Scientist: The target is a DUF3037 domain-containing protein from Bacteroidales.

Target sequence: MHDRDLYEYAVIRYVPDIEREEFVNVGLVMMCKRRRWMRVDIDVDCKRIGCISSIHSYDEIARQLSTFTSISAGEKHAGPIAVLPVEERFRWLTAVKSCCIQTSRPHPGFSDNLEHTFERLMNRLVR

Starting minibinder: GKLRDSLKWFLRIAEKLRKYFTPKDFRKVKRSLERLLAAVEAGEDERRVLAELYAPDGPYMAFHNLR

Backbone model:
């Protein structure tokens, strides 16, 4: 119990039109404040994307998703947000937005192996 | 609610990142966020507030465009 880490995760979603309330899960972001740890993985299924919209090109979607990866990793070239502490970067990534890439609300959990938990959540929620 | 809490958080982040703004841009972003927060607290339509927050010349894009 004392060795378990508190984490938060959010599912990354493609939302072509917020008013239609339709989306496809395209990735996962997970963060553990205590360990200063964050991980993002992206898995865009072009067939599922095509089923709900043709408004956005794959390149447009990929460009917006690359921001998640860069900010999550703390890469300074992604701008000043990327240099904030891990919990602030996570809150920025999961904030309410009006673009075609959104997230679910954050979900807390406990883990004794963050990488294993991440892979399990990724497989269950995205892949 | 959630939009009110997000706007308060954006104000805190604006202060943390103040040095990355010109003084003019910081004042513009701060005033915009304060006005939007007041609108939410007054019960104005949150869809309109969201549209202003994410407008091309709005405060979200000011953060996004920081170097």
């Amino acid at each position: 119990m004392h060795d378990r880490d508190l984490y938060e995760y959010a599912v990354i979603r493609y939302v072509p039109d917020i008013e239609r309330e339709e989306f496809v899960n395209v990735g996962l972001v997970m963060m553990c404040k205590r360990r200063r740890w964050m991980r993002v993985d992206i898995d865009v299924d072009c067939k599922r994307i095509g089923c709900i919209s043709s408004i956005h090109s794959y390149d447009e979607i990929a460009r917006q998703l690359s921001t998640f990866t860069s900010i999550s990793a703390g890469e300074k070239h992604a701008g000043p947000i990327a240099v904030l502490p891990v919990e602030e970067r996570f809150r920025w990534l999961t904030a309410v937005k009006s673009c075609c890439i959104q997230t679910s609300r954050p979900h807390p959990g406990f883990s004794d192996n963050l990488e294993h938990t991440f892979e399990r959540l990724m497989n269950r929620l995205v892949r | 609610g959630k939009l009110r809490d997000s706007l308060k958080w954006f104000l805190r982040i604006a202060e943390k990142l103040r040095k990355y703004f010109t003084p003019k841009d910081f004042r513009k972003v701060k005033r915009s966020l304060e006005r939007l927060l007041a609108a939410v607290e007054a019960g104005e339509d949150e869809r309109r507030v969201l549209a202003e927050l994410y407008a091309p010349d709005g405060p979200y894009m000011a953060f996004h465009n920081l170097r």

Colleague: Every structure and change in binding here is computed, not measured.

Scientist: What does K2R do in the binder's first helix?

Colleague: The starting design has no reliable placement on the target, so K2's contacts are unknown. Predicted affinity is higher with arginine, and this mutant becomes the baseline. R2 lies against target V96 and R105 and hydrogen-bonds to T103 and the backbone of T94, T103 and S104. Its guanidinium group offers more hydrogen-bond donors than lysine's amine, which may anchor the helix.

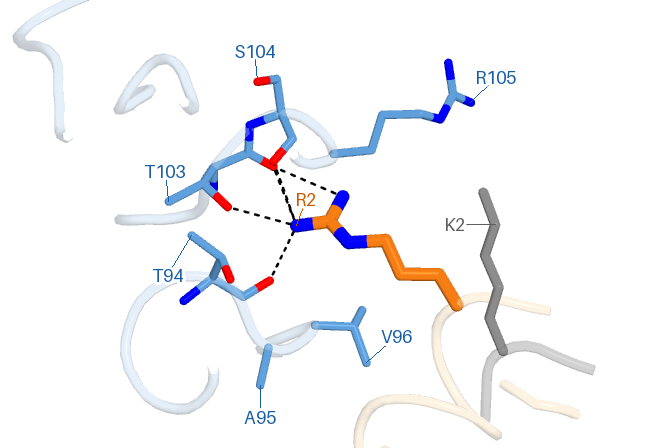
K2R near target T94, V96 and T103 to R105, with the old side chain gray, the new one orange and target residues blue. These views use one predicted model apiece and draw its polar contacts as dashes; only those that persist from model to model count as bonds in the text.

Scientist: And L17M, further along that helix?

Colleague: L17 rests on target P80, I81 and L84. The edit is predicted to weaken binding, so leucine stays. The mutant cannot be placed with confidence; perhaps flexible methionine fits this hydrophobic patch less firmly.

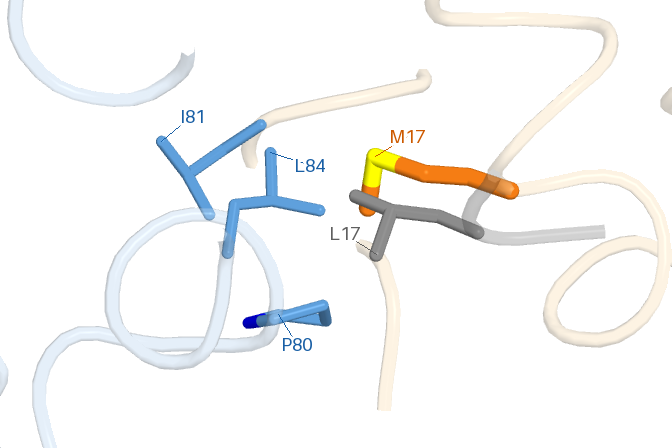
L17M beside target P80, I81 and L84.

Scientist: What about Y54S in the third helix?

Colleague: Y54 touches target K97 and S98 and hydrogen-bonds to the V96 backbone. Serine is predicted to strengthen binding and is carried forward. It bonds to the S98 backbone instead. Binder Y60 gains contact with target K97, while binder I13 and L17 lose target W92 and L84, respectively. A small side chain may let the helix settle against this target loop.

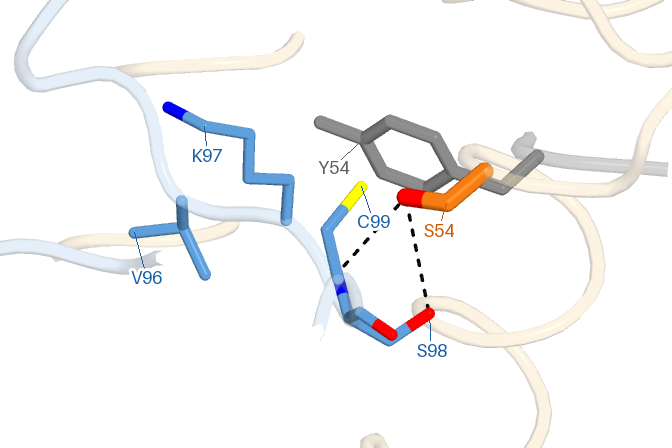
Y54S at the target loop from V96 to C99.

Scientist: Suppose that position then takes phenylalanine, S54F?

Colleague: S54 sits against target S98, bonded to its backbone. Predicted affinity is far lower, and serine remains. No dependable pose emerges, so crowding by the ring is only a guess.

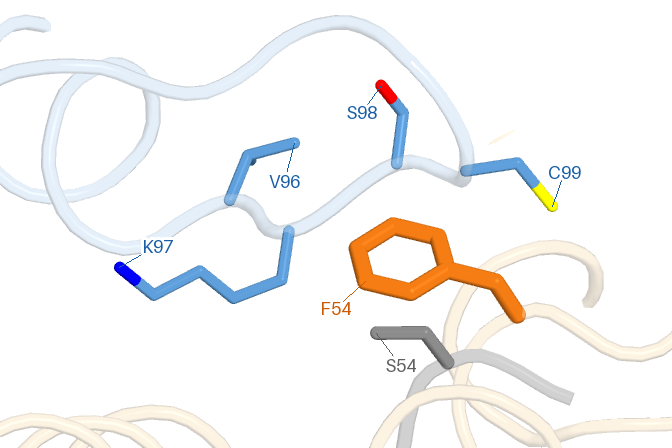
S54F with target V96, K97, S98 and C99.

Scientist: How does L3F fare in the first helix?

Colleague: L3 leans on target V96. Predicted affinity hardly moves, and the baseline stands. Phenylalanine touches the same valine, its extra bulk finding no new partner.

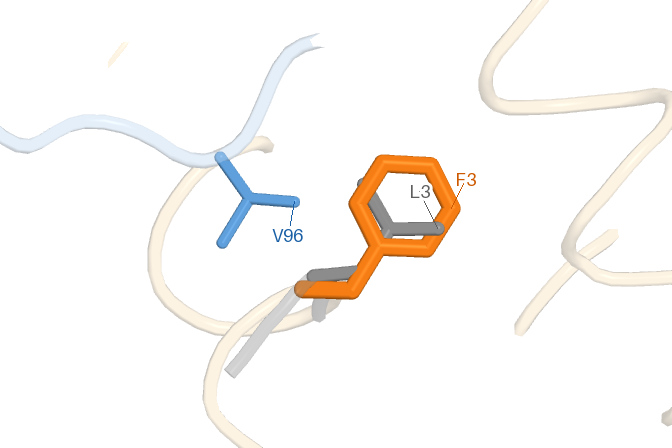
L3F next to target V96.

Scientist: And A51E, adding a charge to the third helix?

Colleague: A51 only grazes target S98. Predicted binding is about the same, so alanine stays. The glutamate lands near target E19, but the like charges carry no evident cost.

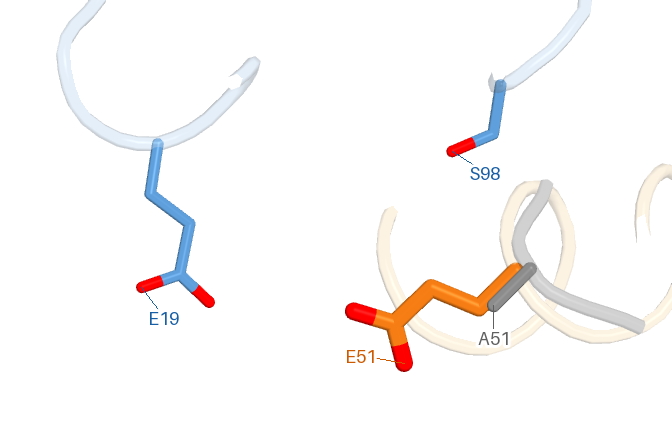
A51E near target E19 and S98.

Scientist: What happens with Y60F in the fourth helix?

Colleague: Y60 contacts target W92, K97 and C99. The edit leaves predicted affinity essentially unchanged and is not kept. Phenylalanine holds W92 and K97 but loses C99, suggesting that the hydroxyl contributes little.

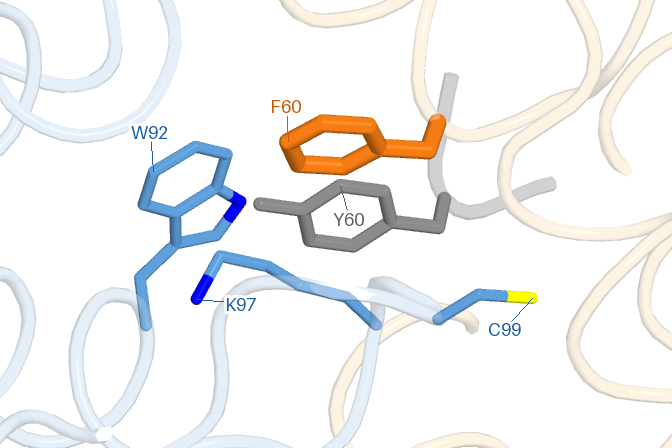
Y60F among target W92, K97 and C99.

Scientist: Back in the first helix, what of S6R?

Colleague: S6 nestles against target A95 and V96, hydrogen-bonding to the V96 backbone. Arginine is predicted to weaken binding greatly, so serine is retained. R6 keeps only A95. Binder R2 also loses target V96 and its bond to the T94 backbone, and binder L50 loses target K97. The long side chain probably cannot fit without displacing its neighbors.

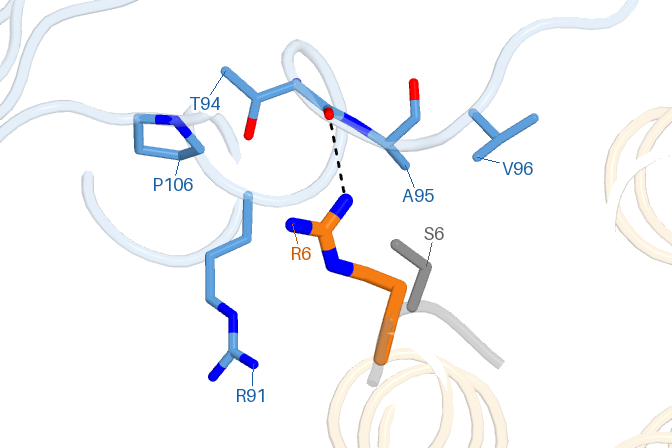
S6R with target R91, T94, A95, V96 and P106.

Scientist: And R67Y, at the binder's tail?

Colleague: R67 brushes target H77 through P80. Predicted affinity is lower, and the edit is dropped. Tyrosine hydrogen-bonds to target S70 and touches I71 and A78, new contacts that do not explain the decline.

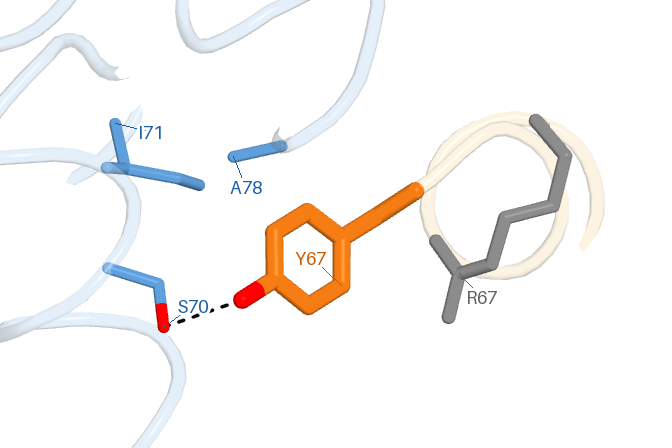
R67Y near target S70, I71 and A78, with the old binder overlaid on the new pose.

Scientist: What does W9F do in the first helix?

Colleague: W9 lies against E88, R91 and W92 on a target helix. Predicted affinity is far higher, making this mutant the baseline. F9 keeps R91 and W92 but leaves E88, which now forms a salt bridge with binder R12. The smaller ring may fit this surface better while leaving the glutamate free to pair.

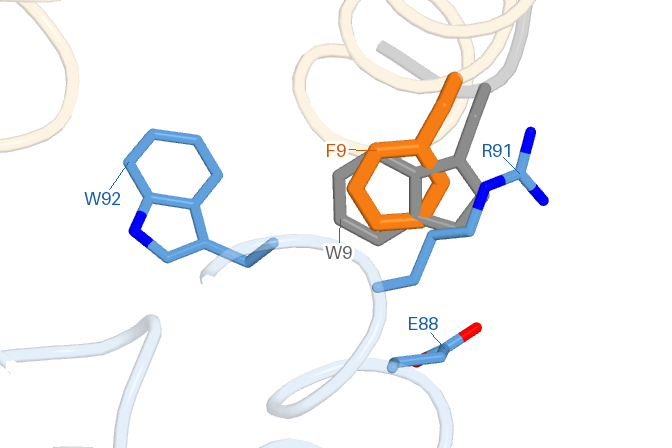
W9F against target E88, R91 and W92.

Scientist: How about L50V in the third helix?

Colleague: L50 touches target V96 and K97 and makes a backbone hydrogen bond to S98. Predicted binding stays level, and leucine remains. Valine contacts all three without that bond. Target E88 also trades its salt bridge with binder R12 for contact with binder F9, so that bridge alone is unlikely to explain W9F's gain.

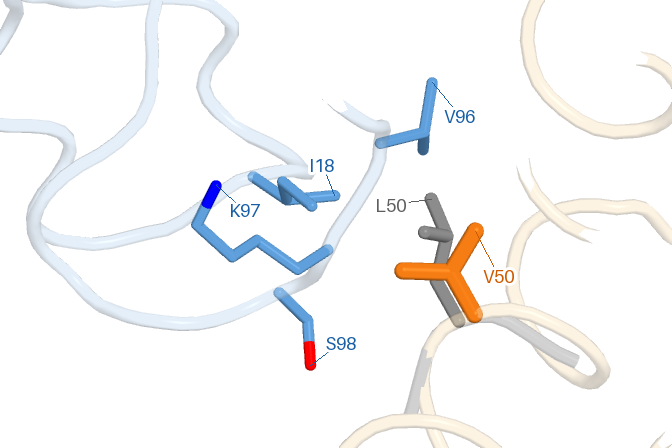
L50V beside target I18, V96, K97 and S98.

Scientist: And L66I in the tail?

Colleague: L66 rests on target P80. There is no real change in predicted affinity, so the baseline holds. Isoleucine meets the same proline, which seems to accept either branching pattern.

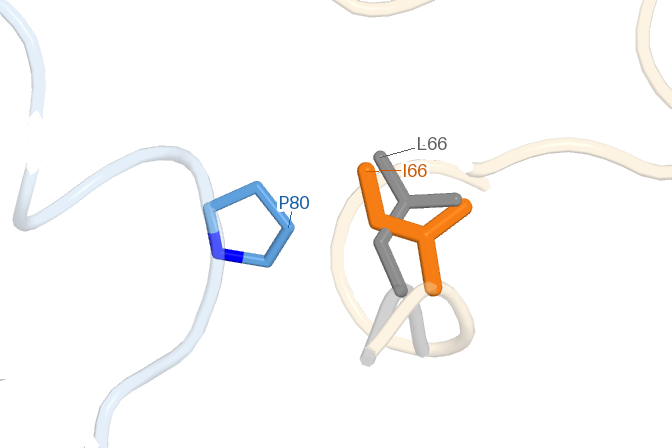
L66I next to target P80.

Scientist: What about Y20H in the first helix?

Colleague: Y20 also lies on target P80. The mutant is predicted to bind about equally well and is not adopted. Histidine preserves the contact, presumably because either flat ring can cover proline.

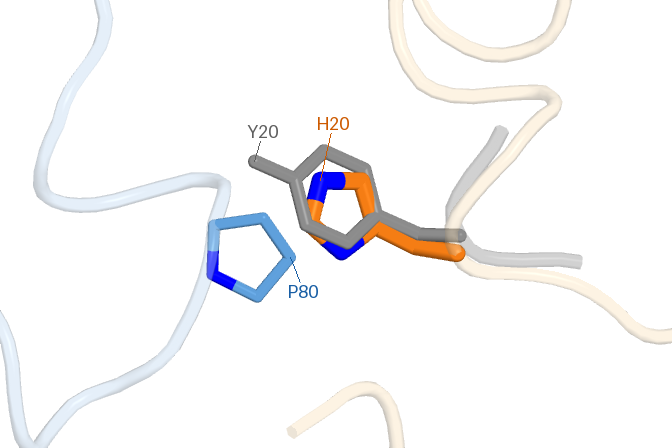
Y20H beside target P80.

Scientist: What if position 9 becomes glutamine, F9Q?

Colleague: F9 sits against target R91 and W92. Glutamine is predicted to weaken binding, so phenylalanine stays. Q9 reaches only R91. Nearby, binder I13 moves from target L84 to W92, and L84 swaps binder K16 for L17. With tryptophan also behind phenylalanine, this position appears to favor a nonpolar ring of moderate size.

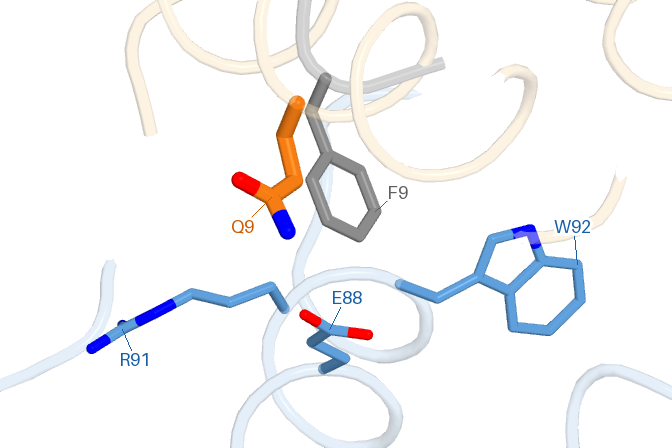
F9Q with target E88, R91 and W92.

Scientist: How does S54F behave now that the baseline carries F9?

Colleague: Here S54 hydrogen-bonds to both the backbone and side chain of target S98. Predicted affinity is lower, and serine is kept. F54 lies across target V96, K97 and S98 without those bonds. Binder F9 and I13 gain target E88, but binder L3, S6 and K16 lose target V96, A95 and L84, respectively. As with tyrosine, a bulky ring may shift how the binder sits.

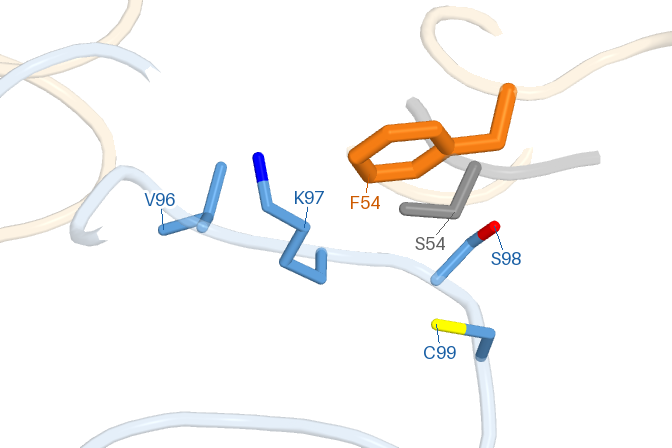
S54F at target residues V96 to C99.

Scientist: And L50F, one helical turn away?

Colleague: L50 meets target V96 and K97, with its backbone bond to S98. This edit is predicted to weaken binding and is set aside. Phenylalanine touches those three and target I18, but the bond disappears and binder Y60 loses target C99. Valine shed the same bond without penalty, so bulk is the likelier cause.

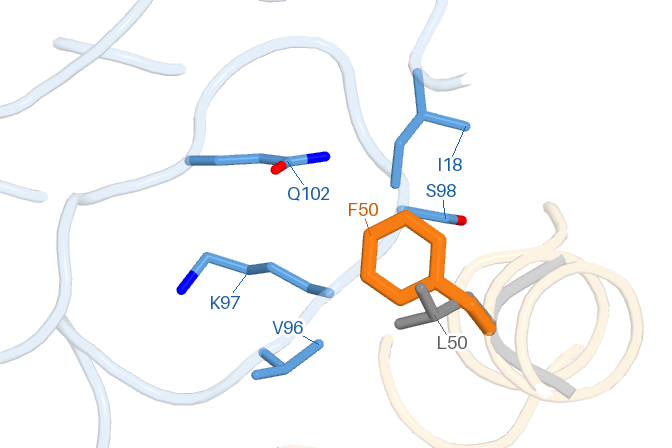
L50F among target I18, V96, K97, S98 and Q102.

Scientist: What does R47K do in the same helix?

Colleague: R47 lies against target E19. Predicted affinity is much as before, so arginine stays. Lysine keeps E19 and adds target I18; either long, positive side chain seems adequate.

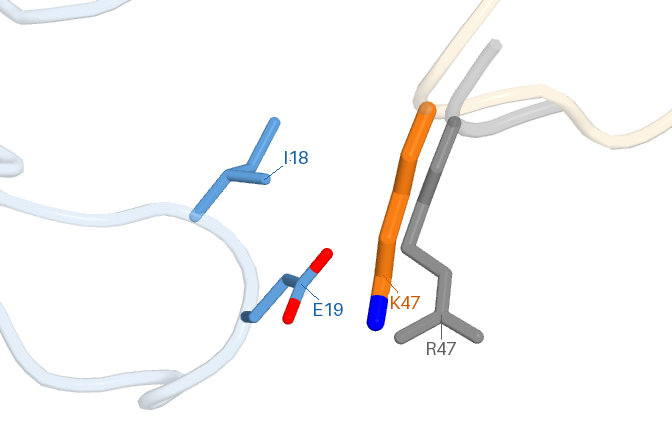
R47K near target I18 and E19.

Scientist: And F63I in the fourth helix?

Colleague: F63 contacts target W92. Isoleucine is predicted to strengthen binding and joins the baseline. It touches both target I81 and W92, and binder H64 now reaches W92 too. Binder R12 loses its bridge to target E88, and binder I13 loses target L84. A closer fit of the compact, branched side chain may outweigh those losses.

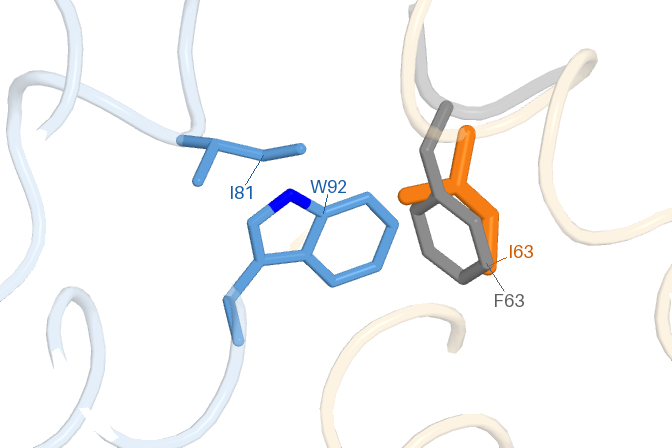
F63I with target I81 and W92.

Scientist: Which design comes out best overall?

Colleague: The K2R/W9F/Y54S/F63I mutant, with a confidently modelled interface and far higher predicted affinity than the start.

Its sequence: GRLRDSLKFFLRIAEKLRKYFTPKDFRKVKRSLERLLAAVEAGEDERRVLAELSAPDGPYMAIHNLR

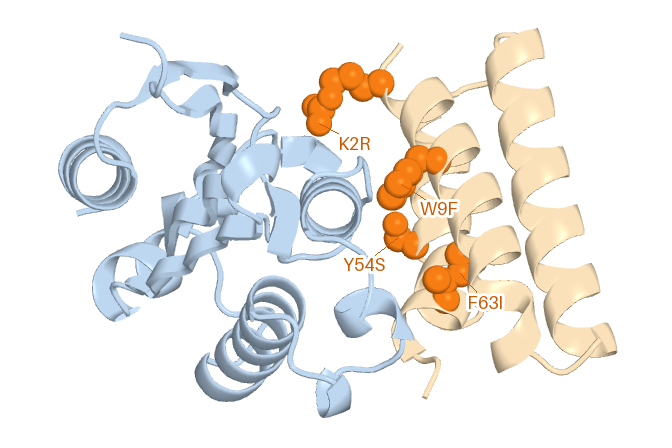
The final complex, with the target pale blue, the binder pale orange and side chains that differ from the start as orange spheres.

Scientist: So what does this target want from a binder?

Colleague: The predictions favor hydrogen bonds to the target backbone at T94, V96 and S98, supplied by a long arginine at binder position 2 and small serines at 6 and 54. Beside them, binder position 50 suits leucine or valine.

They also favor well-fitted hydrophobic side chains around target W92: phenylalanine at binder position 9, isoleucine at 63, and tyrosine or phenylalanine at 60. Binder F10 and H64 touch W92 as well, and binder K16 pairs with target E88, though no mutant tests those three. Target P80 is covered by binder L17, Y20 and L66, the latter two tolerating similar shapes.

The predictions disfavor bulky side chains at binder positions 6, 50 and 54, tryptophan or glutamine at 9, methionine at 17 and tyrosine at 67. On this surface, fit appears to matter more than how many target residues a side chain reaches.